Engineer: How does a binder cover greasy helical side chains while accommodating the charges beside them? That is the problem at this site on cell division protein ZapA, from candidate division bacterium WOR-3 4484_18.

Target, possibly a single domain: MAEIQILEKSYPVDLPEKVARKIESTINDMLEKIKKELDTSIVSDILCYGLINFAYLLIQEEQRRAKAVKRLDSIIAKLESTL

Starting nanobody: DVQLQASGGGSVQAGGSLRLSCVASQNISGAFSVGWYRQVPGSQRERVALILLAIPNYAGSVEGRFTISRDNAKNSIYLQMNNLKPEDSAVYYCRALLRRPYWGQGTQVTVSS

Predicted structure:
Amino acid sequence: MAEIQILEKSYPVDLPEKVARKIESTINDMLEKIKKELDTSIVSDILCYGLINFAYLLIQEEQRRAKAVKRLDSIIAKLESTL
Amino acid sequence: DVQLQASGGGSVQAGGSLRLSCVASQNISGAFSVGWYRQVPGSQRERVALILLAIPNYAGSVEGRFTISRDNAKNSIYLQMNNLKPEDSAVYYCRALLRRPYWGQGTQVTVSS
Repeated sequence: MAEIQILEKSYPVDLPEKVARKIESTINDMLEKIKKELDTSIVSDILCYGLINFAYLLIQEEQRRAKAVKRLDSIIAKLESTL
Repeated sequence: DVQLQASGGGSVQAGGSLRLSCVASQNISGAFSVGWYRQVPGSQRERVALILLAIPNYAGSVEGRFTISRDNAKNSIYLQMNNLKPEDSAVYYCRALLRRPYWGQGTQVTVSS
């Protein structure tokens, strides 16, 4: 069982080590950037900004995937019309 | 390398308004943060307003009076400054944080009573 350290706490997770390291670095990189950019040590602010930014990035990724699906559909339709 | 050019500073009387502009030489839509800092001689440069990805954040002293915005199509960052006070007088610097911070040359804002 891998462990993830976020701020000053460790959390056991049932994930492969490589995935756990990726999650850990992704979260801590975001939180450290927020701390530095806002020059703040208020944990609740750091966490809330982090959650909002991750949600924003997720929505952006969902939109990119939706556009890619539409582009593939257009290509398929064009190929089918050349029969 | 990214070059930032700030403009829009000047002299106004207290209660007045100014709009600062910052134009980047290349695409900064991927920056983690973009924003404005200011510095009075003899003091450290201080944060005024930032956009962290999608979230604006303001120093308490300017909240409600200043508005930060960006136009990604024009590679531009703006600061609308309303109800200006003499204590807002400073050199204002725009900044974009990509892999490293990039700074503009600064533009002077002077607010007289």

Analyst: Numbering is sequential along each chain. All structures and outcomes here are predictions, and real binding may differ.

Engineer: Take N57T+R95W. Binder N57 in CDR2 touches target L38 and hydrogen-bonds to target Y49; binder R95 in CDR3 salt-bridges target E37. True or false: binding changes very little from the start.

Analyst: False; predicted binding deteriorates, and no reliable pose emerges. Tryptophan cannot replace the positive charge, which may contribute.

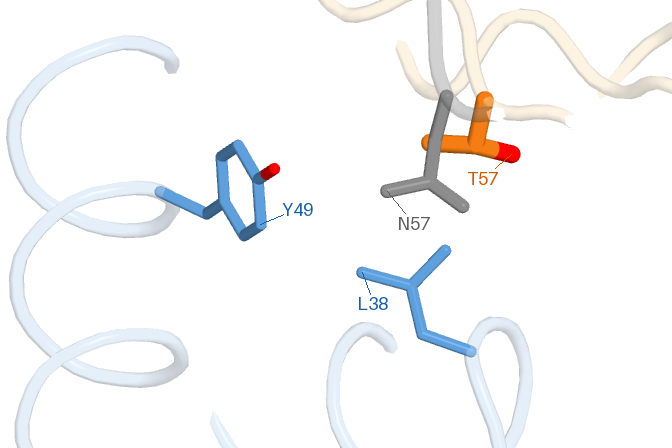
N57T near target L38 and Y49, with the old side chain gray, the new one orange and target residues blue. Only one of the repeated predictions is pictured each time, with dashes for its possible hydrogen bonds; the text follows the consensus of the predictions, so the two can differ.

Engineer: In F32E+L53Q, binder F32 in CDR1 starts against target M30, K33 and E37, and binder L53 against target N53, Y56 and L57. Does this mutant hold on as well?

Analyst: No, it is predicted to hold less well, with its placement uncertain. Both mutations put polar groups where hydrophobic packing probably matters.

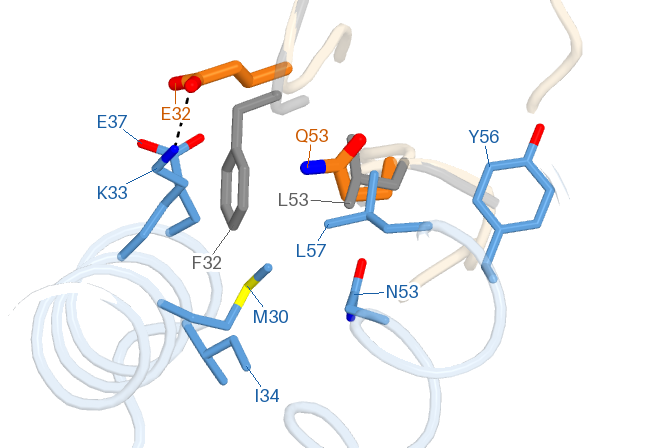
L53Q+F32E with target M30, K33, I34, E37, N53, Y56 and L57.

Engineer: Is S33A+L50Y an improvement? Binder S33 hydrogen-bonds to target E37, which binder L50 also touches.

Analyst: No, a large predicted step backward, without a trustworthy pose. Losing the hydroxyl or adding bulk could be responsible.

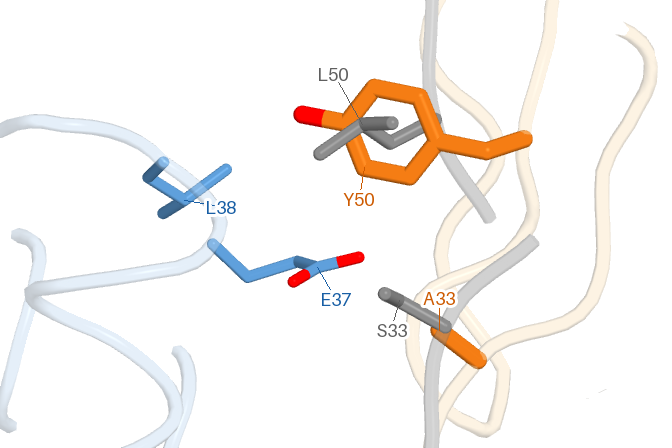
L50Y+S33A beside target E37 and L38.

Engineer: F32W+N57Y replaces the binder phenylalanine on target M30, K33 and E37, and the asparagine on target L38 and Y49. True or false: binding barely changes.

Analyst: False; predicted binding improves, making this the running best. Binder W32 keeps target M30 and K33, while binder Y57 rests on target L38 without the old hydrogen bond. Binder framework residue R47 gains a salt bridge to target D39 and a hydrogen bond to target K36's backbone. Larger rings may cover the surface better, but neither mutation earns separate credit.

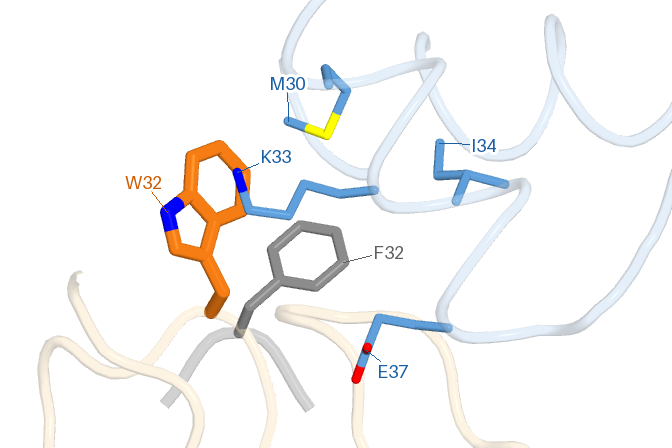
F32W with target M30, K33, I34 and E37.

Engineer: Now L52H+I55Q. Binder L52 lies against target K33, I34, E37 and L38, and binder I55 against target Y49, I52 and N53. Does it hold on as well as the running best?

Analyst: No, far less well in the prediction, which settles on no clear pose. These largely hydrophobic patches probably suit polar replacements poorly.

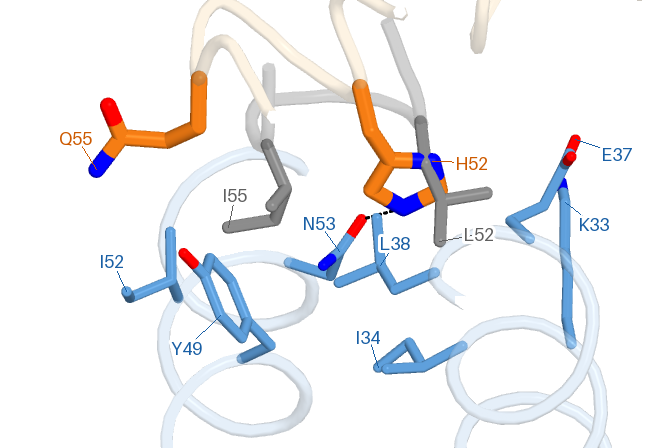
L52H+I55Q with target K33, I34, E37, L38, Y49, I52 and N53.

Engineer: Is L53I an improvement? That binder leucine now touches target M30, N53, Y56 and L57.

Analyst: Yes, a predicted improvement, and it carries forward. Isoleucine has the same partners. Binder W32 gains target D29, while binder R47 loses its salt bridge. Branching nearer the backbone may fit better, though the contacts don't establish why.

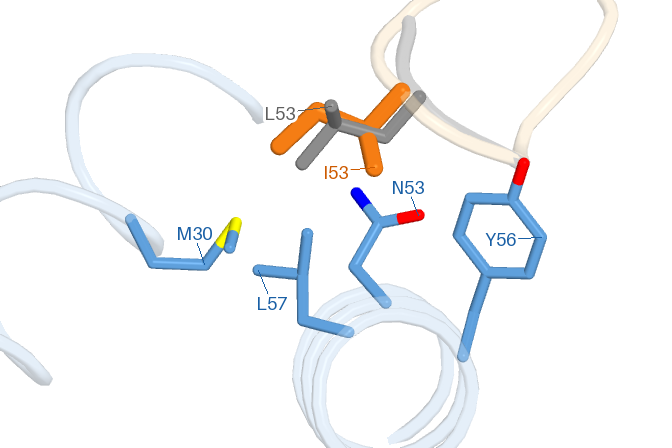
L53I among target M30, N53, Y56 and L57.

Engineer: In S33E+L97D, binder S33 starts hydrogen-bonded to target E37, and binder L97 in CDR3 against target K33 and E37. True or false: binding changes very little.

Analyst: False; computed binding deteriorates. Binder D97 salt-bridges target K33, but binder E33 sits near target E37, which loses its bridge to binder R95. Repulsion plausibly outweighs the new pairing.

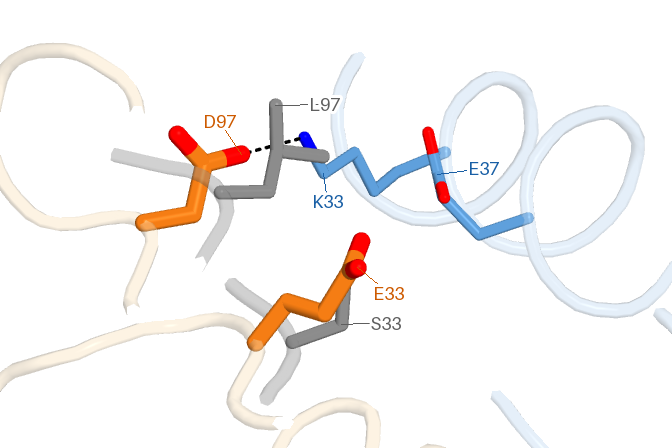
L97D+S33E beside target K33 and E37.

Engineer: Does L50D+A54M hold on as well? Binder L50 grazes target E37 and L38; binder A54 touches target Y56 and makes a backbone hydrogen bond to target N53.

Analyst: No, it is expected to hold far less well, and its pose is unresolved. Aspartate may repel target E37, or methionine may not fit.

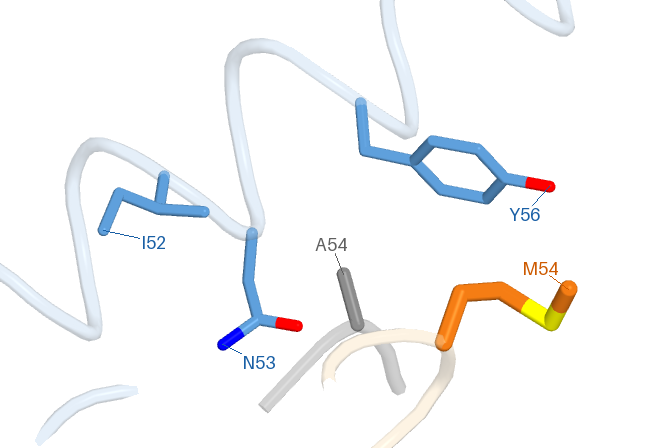
A54M near target I52, N53 and Y56.

Engineer: Is S33A+R95E an improvement? These binder residues supply a hydrogen bond and a salt bridge to target E37.

Analyst: No, a large predicted setback, with no dependable pose. Removing both partners and adding a like charge probably leaves that glutamate poorly accommodated.

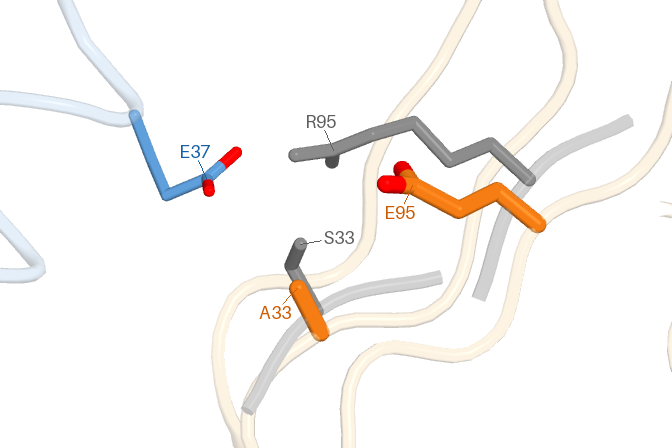
S33A+R95E around target E37.

Engineer: In W32F+P56L, binder W32 starts on target D29, M30 and K33, while binder P56 has no consistent contact. True or false: binding stays much the same.

Analyst: False; predicted binding improves, and both mutations carry forward. Restored binder F32 touches target M30, K33, I34 and E37, and binder R47 gains target L38. Binder L56 makes no lasting contact. The smaller ring may seat better, or losing proline may relax the loop.

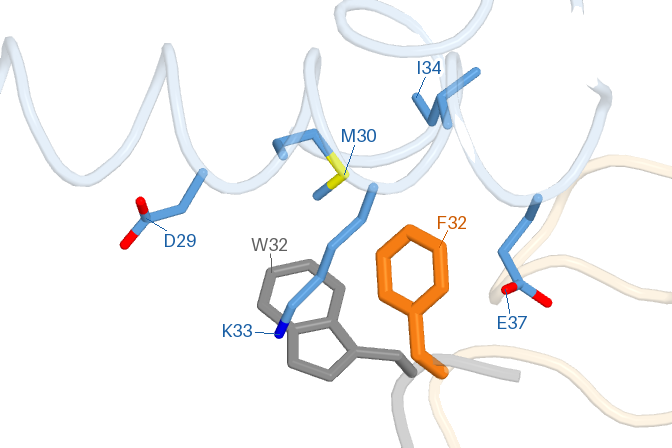
W32F with target D29, M30, K33, I34 and E37.

Engineer: Does Y57R+R95N hold on as well? Binder Y57 covers target L38, and binder R95 pairs with target E37.

Analyst: No, its predicted hold is far weaker. Binder R57 still touches target L38, but binder N95 has no stable contact, and binder F32 and S33 both lose target E37. The arginine at 95 may organize that cluster.

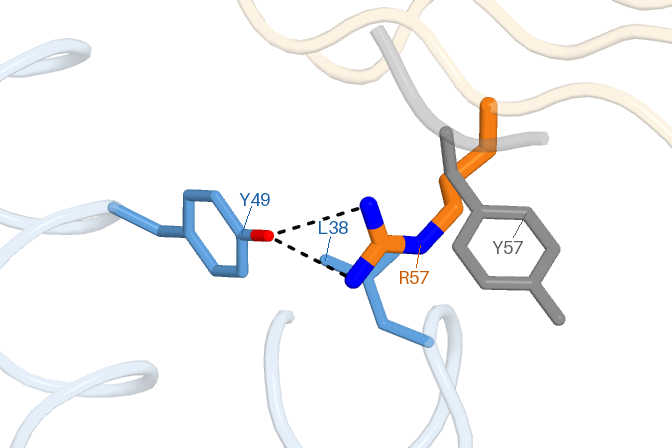
Y57R near target L38 and Y49.

Engineer: Is L52I an improvement? Binder L52 touches target I34, E37 and L38, with a backbone hydrogen bond to target N53.

Analyst: No, it is predicted to be on par, and leucine stays. Isoleucine keeps only target L38 and the backbone bond, suggesting the other contacts are dispensable here.

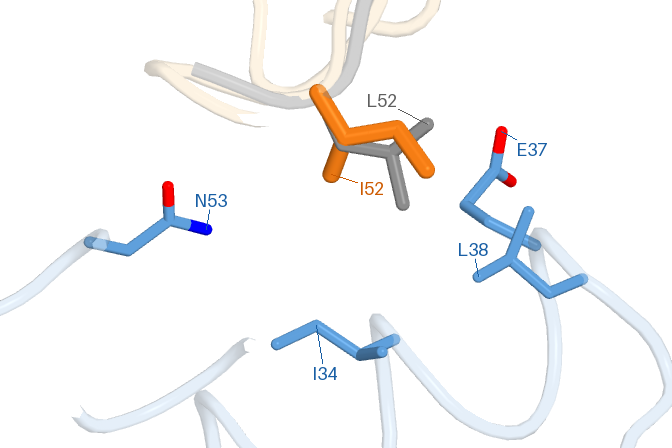
L52I with target I34, E37, L38 and N53.

Engineer: F32Y+L52V changes that same leucine and the binder ring on target M30, K33, I34 and E37. True or false: binding barely moves.

Analyst: False; modelled binding deteriorates. Binder Y32 hydrogen-bonds to target I34's backbone but loses target M30, and binder V52 keeps only its backbone bond. Lost hydrophobic packing likely outweighs the gain.

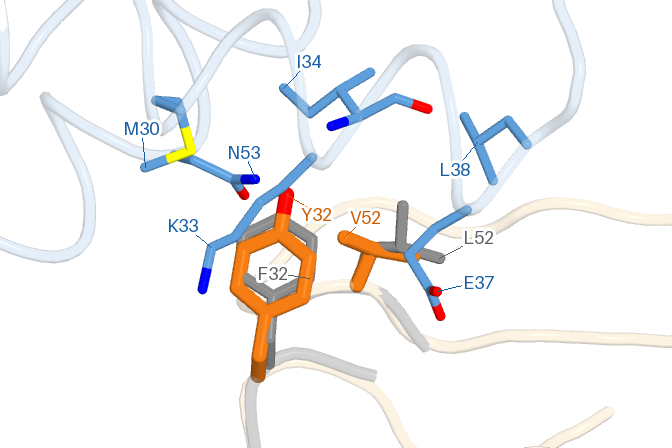
F32Y+L52V with target M30, K33, I34, E37, L38 and N53.

Engineer: Does Y57D+L97G hold on as well? Binder Y57 rests on target L38, and binder L97 on target E37.

Analyst: No, less well by prediction. Binder D57 still reaches target L38, but binder G97 loses contact and binder F32 leaves target M30. The smaller residues probably bury less surface.

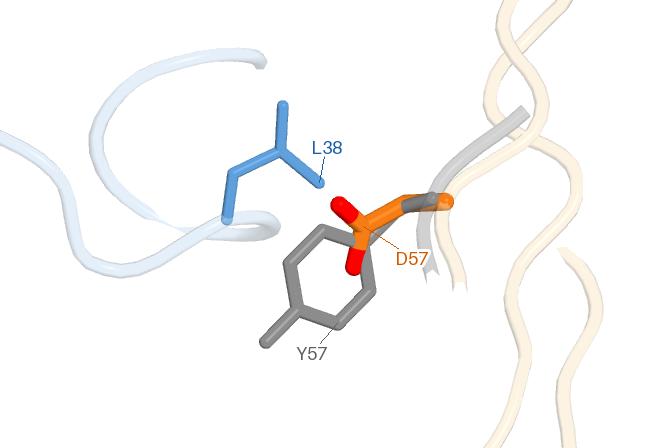
Y57D beside target L38.

Engineer: Is L50F+L52I an improvement? Binder L50 only brushes target E37 and L38, while binder L52 lies against both and target I34.

Analyst: No, a predicted step backward. Binder F50 adds no real contact, binder I52 again sheds target I34 and E37, and binder R47 loses target L38. Since L52I alone is neutral, suspicion falls on phenylalanine or the combination.

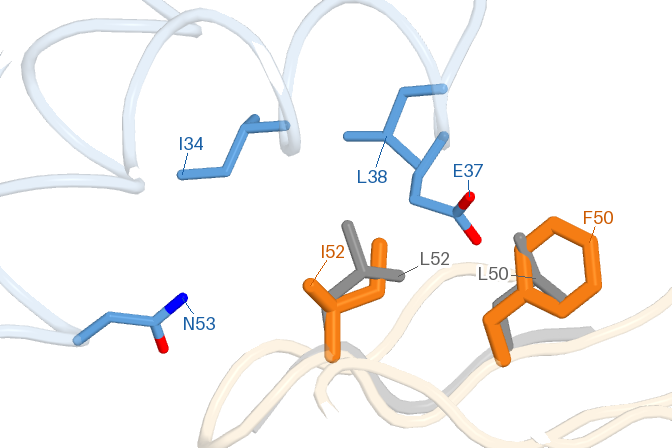
L52I+L50F with target I34, E37, L38 and N53.

Engineer: In I55Y+Y57W, binder I55 starts against target Y49 and I52, and binder Y57 against target L38. True or false: binding changes very little.

Analyst: False; predicted binding deteriorates sharply. Binder Y55 hydrogen-bonds to target Y49 and N53 but loses target I52, while binder W57 keeps target L38. The larger rings may fit poorly, though these contacts hardly explain so large a drop.

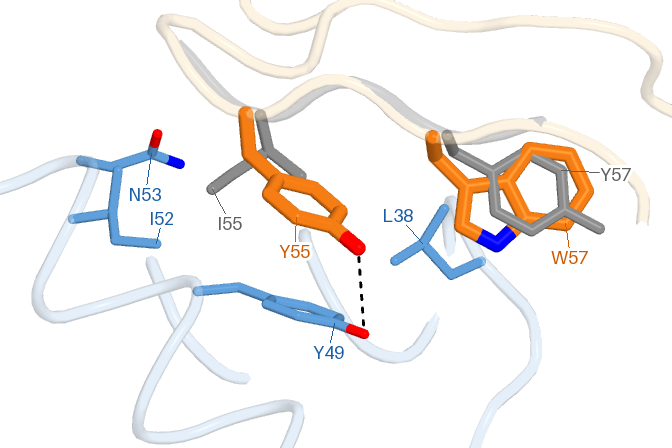
I55Y+Y57W with target L38, Y49, I52 and N53.

Engineer: Which design is best overall?

Analyst: The one carrying L53I+P56L+N57Y. It is predicted to bind far better than the start, with moderate confidence in its interface.

Final nanobody: DVQLQASGGGSVQAGGSLRLSCVASQNISGAFSVGWYRQVPGSQRERVALILIAILYYAGSVEGRFTISRDNAKNSIYLQMNNLKPEDSAVYYCRALLRRPYWGQGTQVTVSS

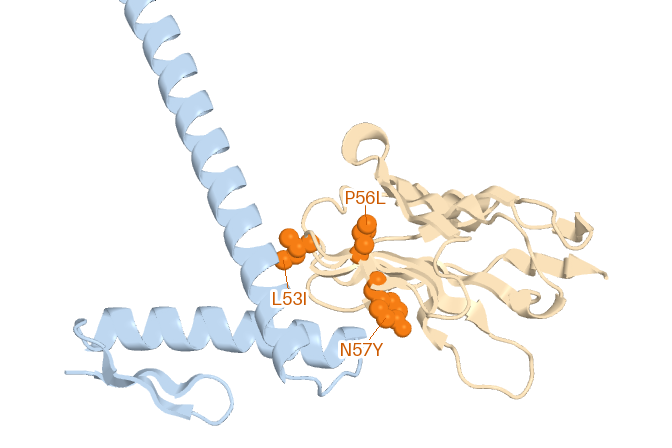
The final complex, with the target pale blue, the binder pale orange and side chains differing from the start as orange spheres.

Engineer: So what does this target want?

Analyst: The predictions favor hydrophobic coverage beside polar partners for target E37. On the binder, that means F32 over target M30 and I34, leucine or isoleucine at 52 and tyrosine at 57 against target L38, I53 against target M30, Y56 and L57, and I55 against target Y49 and I52. Small binder A54 accompanies a backbone hydrogen bond to target N53. Binder S33 and R95 supply target E37's hydrogen bond and salt bridge, with binder R47 and L97 alongside.

They disfavor acids near target E37, polar replacements on the hydrophobic patches, and extra bulk at binder positions 50, 54 and 55, though each warning rests on paired mutations. A new hydrogen bond or salt bridge may not repay the contacts it displaces.